# Substitutions in a minibinder against Pcc1

The target is the transcription factor Pcc1 from Bacillariophycidae.

Target sequence: MSNKDNDQATDAYPYACDVKIAFPTATTADIALKVMQVDEEIGNRVRKTLSIDAADPKCLNVAFEAIDAKSLRVSVSSFYDFLVVSLKCFQEFDEEGTTTGA

Starting design, a 71-residue minibinder: QPSFFELFIYVEFRFRFEDGDTLIVKLVFSHFEEDENGNRHLVAEIIEVKRSGNDGEFIPFYEMFEELELQ

Structure prediction before any mutation:
Amino acid sequence: MSNKDNDQATDAYPYACDVKIAFPTATTADIALKVMQVDEEIGNRVRKTLSIDAADPKCLNVAFEAIDAKSLRVSVSSFYDFLVVSLKCFQEFDEEGTTTGA
Amino acid sequence: QPSFFELFIYVEFRFRFEDGDTLIVKLVFSHFEEDENGNRHLVAEIIEVKRSGNDGEFIPFYEMFEELELQ
Repeated sequence: MSNKDNDQATDAYPYACDVKIAFPTATTADIALKVMQVDEEIGNRVRKTLSIDAADPKCLNVAFEAIDAKSLRVSVSSFYDFLVVSLKCFQEFDEEGTTTGA
Repeated sequence: QPSFFELFIYVEFRFRFEDGDTLIVKLVFSHFEEDENGNRHLVAEIIEVKRSGNDGEFIPFYEMFEELELQ
């Protein structure tokens, strides 16, 4: 009852999008990572992986892989809309925390 | 000093298509604007578009970014 691993993995994810987002601070990038992870991909048509850039903790990387162009476009468009909403929330938080340097 | 000037958030989208063609779109979220109802709208500008192939596969992806240029 084992080892069906990878022999039948027809990994047909020929479409991809790599997104790099440079935030003002590492704290904001970390919050963005956690917030955006709640928007999970359903099914196997698209795979989305979020991570903080290893060299720059202010940068959030989002990697999309998709089986076709339409699935890629829909997922990236949905992510873009979610990013805009998230930035609006961060701006409101930043207004309350304008004295972060003090 | 209010926070609006700290919103220059740069985003790069790097698409790779099945045929090996690429499309790179760089944009910046620059500032917020308020409408008459007090709702905030985030303004984004496309800084750069690069492509390495025929335009046919890129057309649907341009449609995704067209809303940014309506601002």

All structures and effects on binding described here come from computational prediction, not from measurement.

## Step 1: L7->T/F13->A

Binder L7, in a loop, grazes target Q91, while F13, on the binder's second strand, packs against target C17, V19 and V76. Replacing both is predicted to diminish binding sharply, and no reliable complex emerges. Alanine probably leaves a hydrophobic cavity, though the threonine may also contribute.

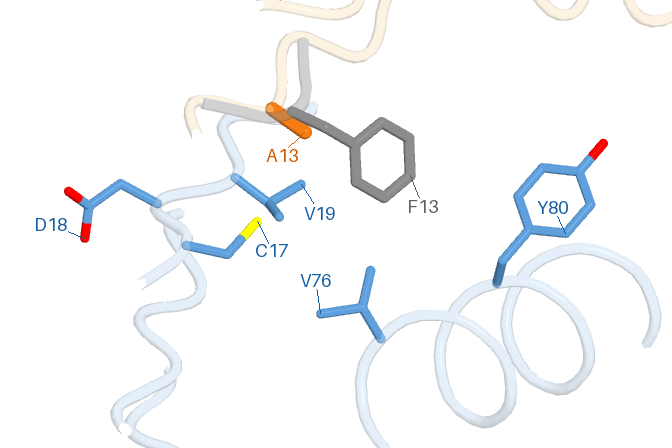
F13->A near target C17, V19, V76 and Y80, with the old side chain gray, the new one orange and target residues blue. In every panel, a dashed line is a polar contact in that particular model; only those that persist from model to model count as bonds in the text.

## Step 2: E12->K/F29->T

Binder E12 forms a backbone hydrogen bond with target K20, and F29, on the third strand, lies against target Y80, L83, V84 and L87. The calculation strongly disfavors the pair and cannot place the binder with confidence. Threonine may be too small and polar for that greasy helical surface, and lysine could repel K20.

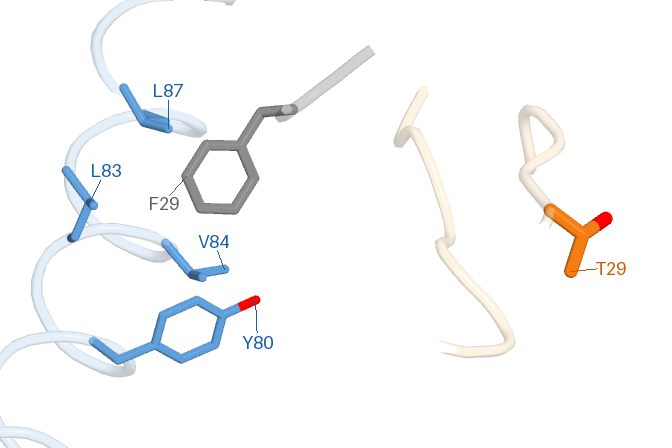
F29->T, overlaid on the earlier pose, with target Y80, L83, V84 and L87.

## Step 3: I9->F/V11->K/P60->W/L68->M

Binder I9 contacts target F23, P24 and L87, and V11 contacts I21. In the binder's helix, P60 rests on target R73 and L68 on Y80. The variant is predicted to bind far more weakly, with no dependable pose. Burying a lysine beside target I21 is one plausible cause among four.

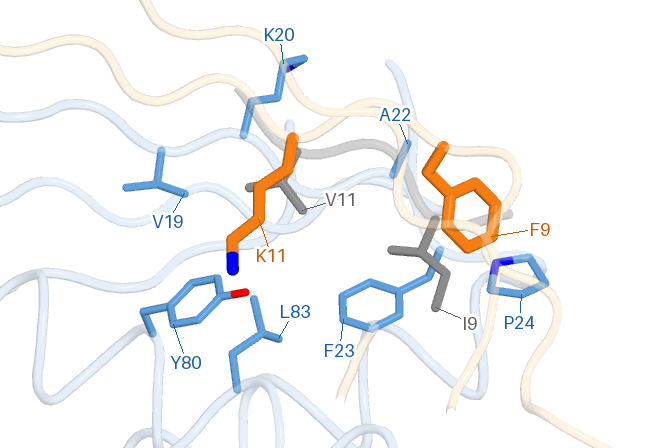
I9->F/V11->K, overlaid on the earlier pose, near target V19, F23, P24 and L83.

## Step 4: Q1->G/Y10->P

Binder Q1 has no lasting target contact, whereas Y10 pairs through its backbone with target A22. These substitutions are strongly disfavored by the calculation, which settles on no clear binding mode. Proline lacks an amide hydrogen and restricts the backbone, so it may strain the pairing strand.

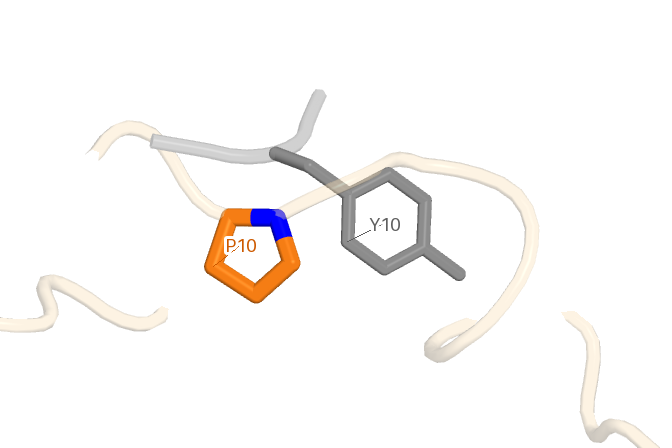
Y10->P, overlaid on the earlier pose.

## Step 5: I9->V/L68->K

Binder I9 sits against target F23, P24 and L87, and L68 against Y80. The pair is predicted to boost binding, and this variant becomes the best design so far. V9 keeps F23 and P24 but loses L87. K68 packs on target S77 and Y80, hydrogen-bonds to S77 and forms a salt bridge with D81. Lysine's long stem and charged tip seem suited to this partly polar patch, although neither substitution is tested alone.

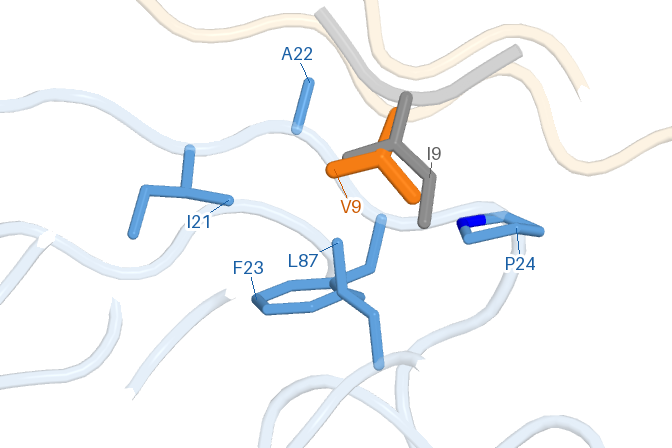
I9->V beside target F23, P24 and L87.

## Step 6: Y10->P/F32->L/L42->A/S52->R

Binder Y10 pairs with target A22, F32 covers K88 and Q91, and L42 covers V84 and L87; S52 makes no stable contact. Weaker binding is predicted, so the step 5 design stays. P10 retains a backbone bond to A22, showing that proline need not abolish pairing. However, L32 reaches only Q91, A42 hardly meets V84, and binder R16 loses its salt bridge to target D18. Thinner coverage of the target helix may explain the decline.

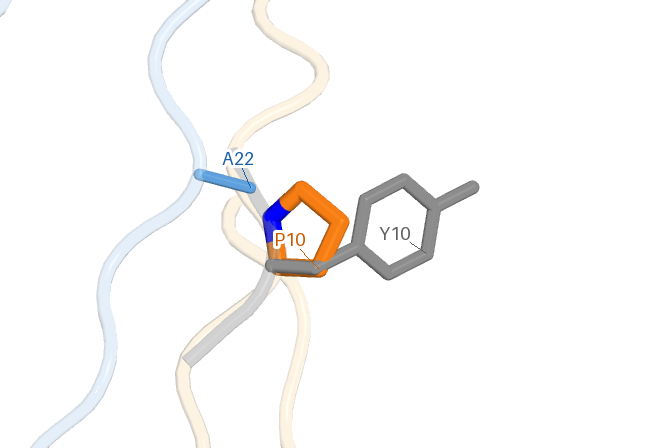
Y10->P next to target A22.

## Step 7: F4->V/F5->Y/E12->T/E69->V

Binder F4 and E69 have no consistent partners on the target, F5 touches target Q91, and E12 pairs with K20. This variant is predicted to bind more tightly and takes over as the best design so far. Y5 and T12 preserve the old contacts, V4 adds none, and V69 just brushes target Y80. The contacts do not explain the gain, though valine and threonine generally suit strands.

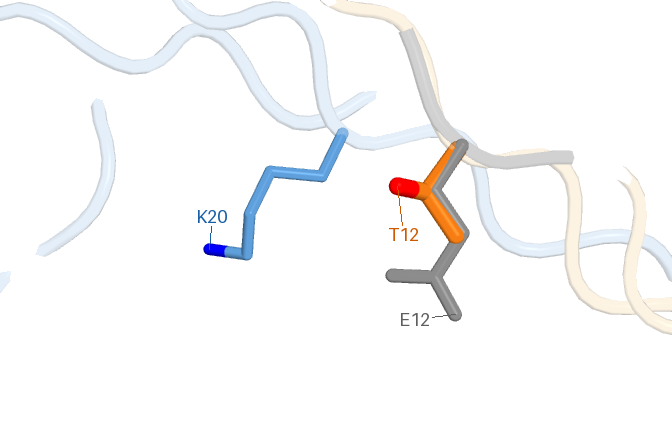
E12->T opposite target K20.

## Step 8: F15->L/F29->H/R40->K/L42->M

Binder F15 nestles against target C17, L72 and V76. F29 and L42 share target V84 and L87, and R40 forms a salt bridge with E95. Predicted binding falls steeply, and the complex becomes uncertain. Shrinking F15 while making position 29 polar could weaken two hydrophobic patches at once.

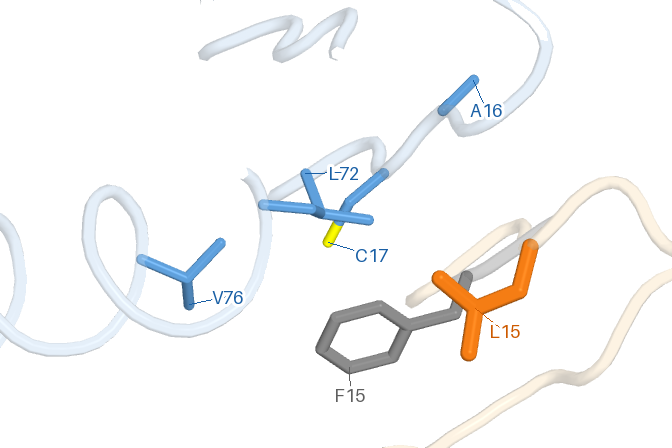
F15->L among target C17, L72 and V76.

## Step 9: F61->Y/F65->R

In the binder's helix, F61 packs against target A69, L72 and R73, and F65 against Y80. The calculation disfavors this pair by a wide margin. Neither new residue holds a steady contact, and binder P60 and M64 lose target R73 and S77. The helix appears to disengage, perhaps because both replacements bring polar groups to a hydrophobic face.

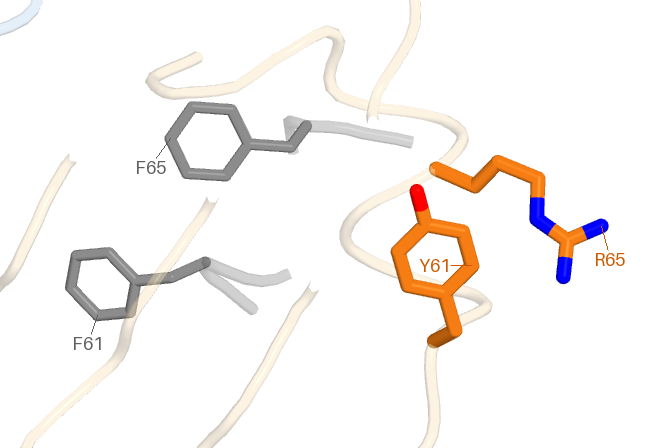
F61->Y/F65->R, with the earlier binder overlaid on the new pose.

## Step 10: T12->E/K68->L

Two binder positions revert: T12, paired with target K20, and K68, which engages S77, Y80 and D81. Predicted binding is essentially unchanged, and the step 7 design is retained. E12 keeps the backbone bond, L68 packs on S77 and Y80, and binder Q71 now hydrogen-bonds to D81. The lysine's salt bridge thus seems dispensable here, which cautions against crediting it alone for step 5.

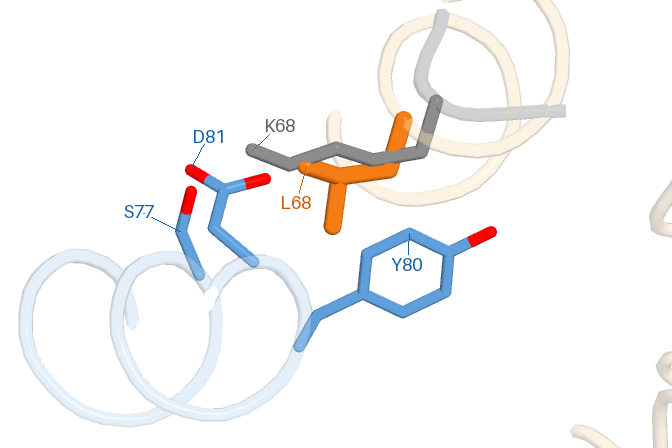
K68->L near target S77, Y80 and D81.

## Step 11: R16->K/R40->Q/L42->W/K68->N

Binder R16 pairs with and packs on target A16, and L42 contacts V84 and L87. R40 and K68 form salt bridges with target E95 and D81. Together the substitutions are predicted to diminish binding greatly. K16 keeps only the backbone bond, and both salt bridges vanish. W42 shifts to target L87 and K88, while binder F32 loses K88 and Q91, suggesting that tryptophan crowds its neighbor.

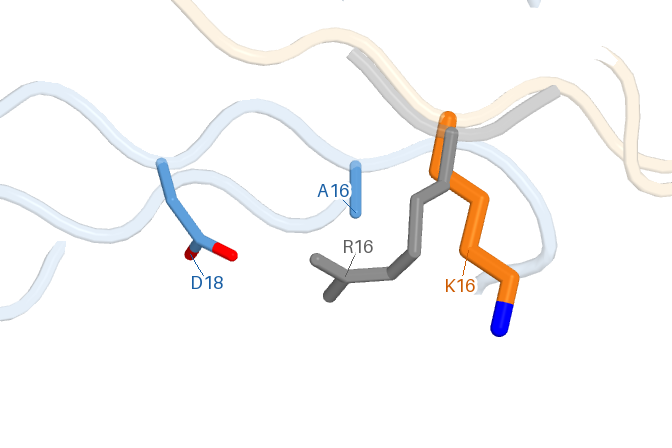
R16->K beside target A16 and D18.

## Step 12: V9->Y/R40->E/F65->Y/K68->E

Binder V9 touches target F23 and F65 touches Y80, while R40 and K68 pair with the acidic E95 and D81. Much weaker binding is predicted, without a credible docked arrangement. Both charge reversals would set acid against acid, a likely penalty that cannot be separated from the effects of the tyrosines.

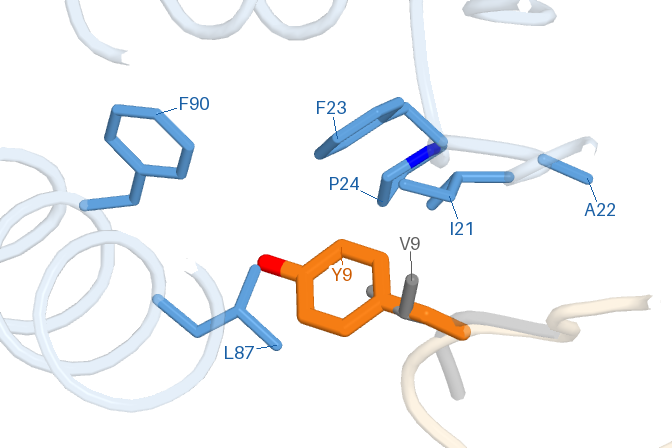
V9->Y near target F23, P24, L87 and F90.

## Step 13: E18->R/L42->Y

Binder E18, in a loop, packs on target P14 and Y15 and hydrogen-bonds to Y15; L42 rests on V84 and L87. The result is heavily disfavored by the calculation. R18 keeps the packing, but target Y15 loses its hydrogen bonds from both this position and binder E57. Y42 leaves V84 and lies on L87, K88 and Q91. Lost polar anchoring and an oversized ring may both matter.

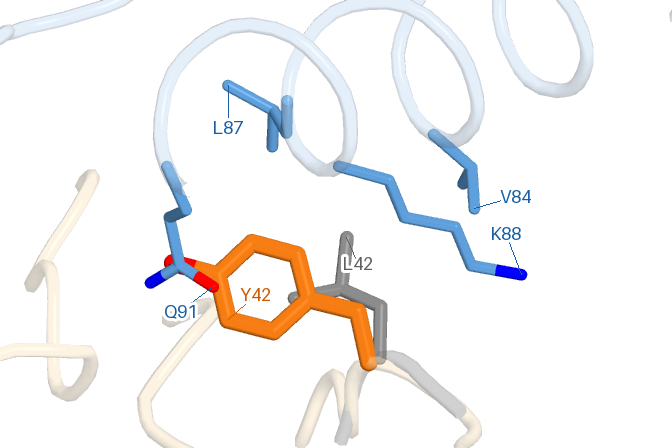
L42->Y with target V84, L87, K88 and Q91.

## Step 14: V9->M/F32->Q

Binder V9 contacts target F23, and F32 spans L87, K88 and Q91. The calculation shows no clear preference, leaving the step 7 design in place. M9 reaches F23, P24 and L87, while Q32 packs on K88 and Q91 and hydrogen-bonds to Q91. Methionine may take over the coverage of L87, with glutamine suiting the polar rim.

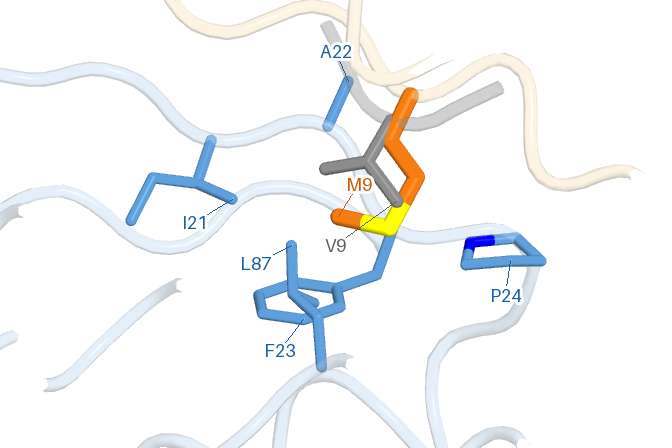
V9->M close to target F23, P24 and L87.

## Step 15: L7->N/V9->T/E18->V/M64->F

Binder L7 lies on target L87, V9 on F23 and M64 on S77, and E18 hydrogen-bonds to Y15. The four substitutions are predicted to weaken binding substantially. N7 moves to target P24, T9 meets F23 and L87, V18 retains only P14, and F64 stays on S77. Polar groups near L87 and the loss of the Y15 bond are possible causes.

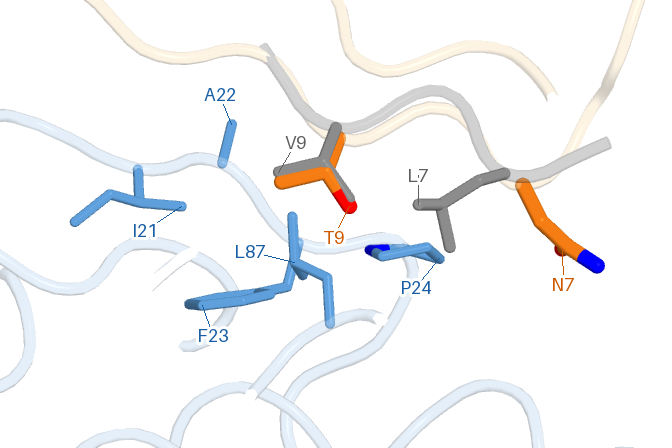
V9->T/L7->N around target F23, P24 and L87.

## Step 16: V9->K/R16->I/F32->Y/M64->N

Binder V9 packs on target F23, R16 on A16, F32 on L87, K88 and Q91, and M64 on S77. This combination is strongly disfavored, and the calculation yields no trustworthy pose. A charge at position 9, where nonpolar residues are accommodated, is a reasonable but unisolated suspect.

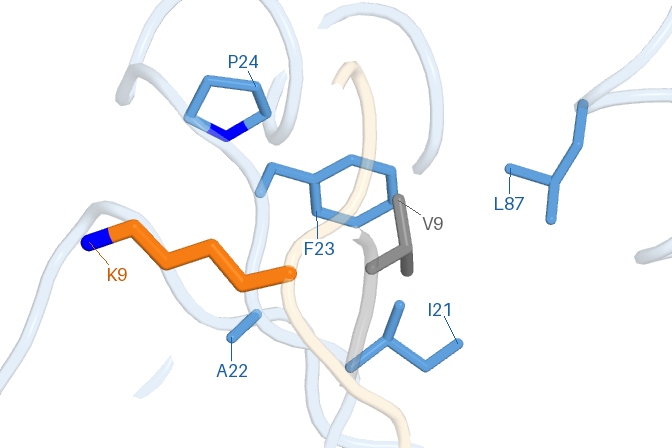
V9->K facing target F23, P24 and L87.

## Step 17: F13->M/R16->G/F29->M/V69->N

Binder F13 covers target C17, V19 and V76, and F29 covers Y80, L83, V84 and L87. R16 pairs with target A16, and V69 skims Y80. Predicted binding drops drastically, with no well-defined complex. Two central aromatic rings are removed together, and glycine may loosen the pairing strand.

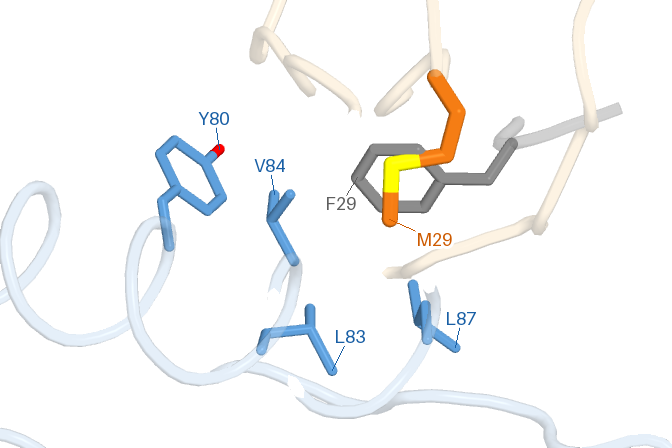
F29->M against target Y80, L83, V84 and L87.

## Step 18: Y5->R/F29->M

Binder Y5 touches target Q91, and F29 packs on Y80, L83, V84 and L87. The variant is predicted to bind about as well as the best design so far and is not carried forward. R5 keeps Q91 and adds a backbone hydrogen bond there, while M29 holds all its predecessor's partners except V84. Methionine appears an adequate hydrophobic substitute, so the loss in step 17 probably requires the other substitutions.

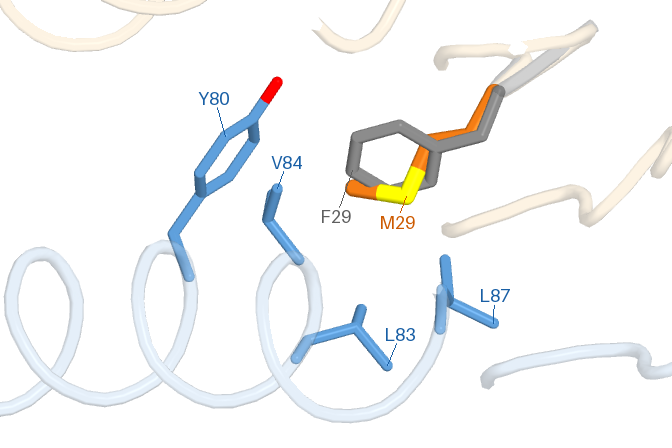
F29->M alongside target Y80, L83, V84 and L87.

## The final design and what the target favors

The best design overall comes from step 7 and carries F4->V/F5->Y/I9->V/E12->T/L68->K/E69->V. It is predicted to bind much more tightly than the starting design, with a confidently modelled interface.

Final sequence: QPSVYELFVYVTFRFRFEDGDTLIVKLVFSHFEEDENGNRHLVAEIIEVKRSGNDGEFIPFYEMFEEKVLQ

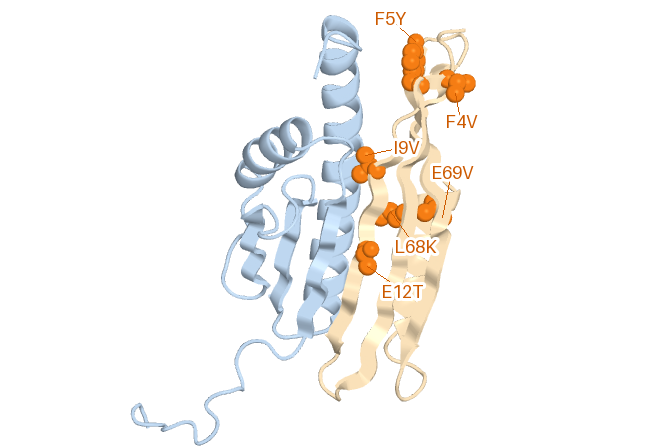
The final complex, with the target pale blue, the binder pale orange and side chains that differ from the start as orange spheres.

The predictions favor a binder strand whose positions 10, 12, 14 and 16 pair through the backbone with target A22, K20, D18 and A16. Between them, binder V11, F13 and F15 supply nonpolar packing against target I21, V19, C17, L72 and V76. Binder position 9 accommodates valine or methionine beside target F23.

Along the target helix, the favored designs have phenylalanine or methionine at binder position 29, leucine at 42 and phenylalanines at 61 and 65. At the rim they keep binder E18 by target Y15 and R40 by target E95. Binder positions 5, 32 and 68 are more permissive, accepting tyrosine or arginine, phenylalanine or glutamine, and lysine or leucine, respectively.

The calculations argue against small or polar residues in the hydrophobic center, proline or glycine in the pairing strand, alanine or bulky rings at position 42, and acids facing target D81 and E95. Because every step combines substitutions, these preferences for individual positions remain inferences.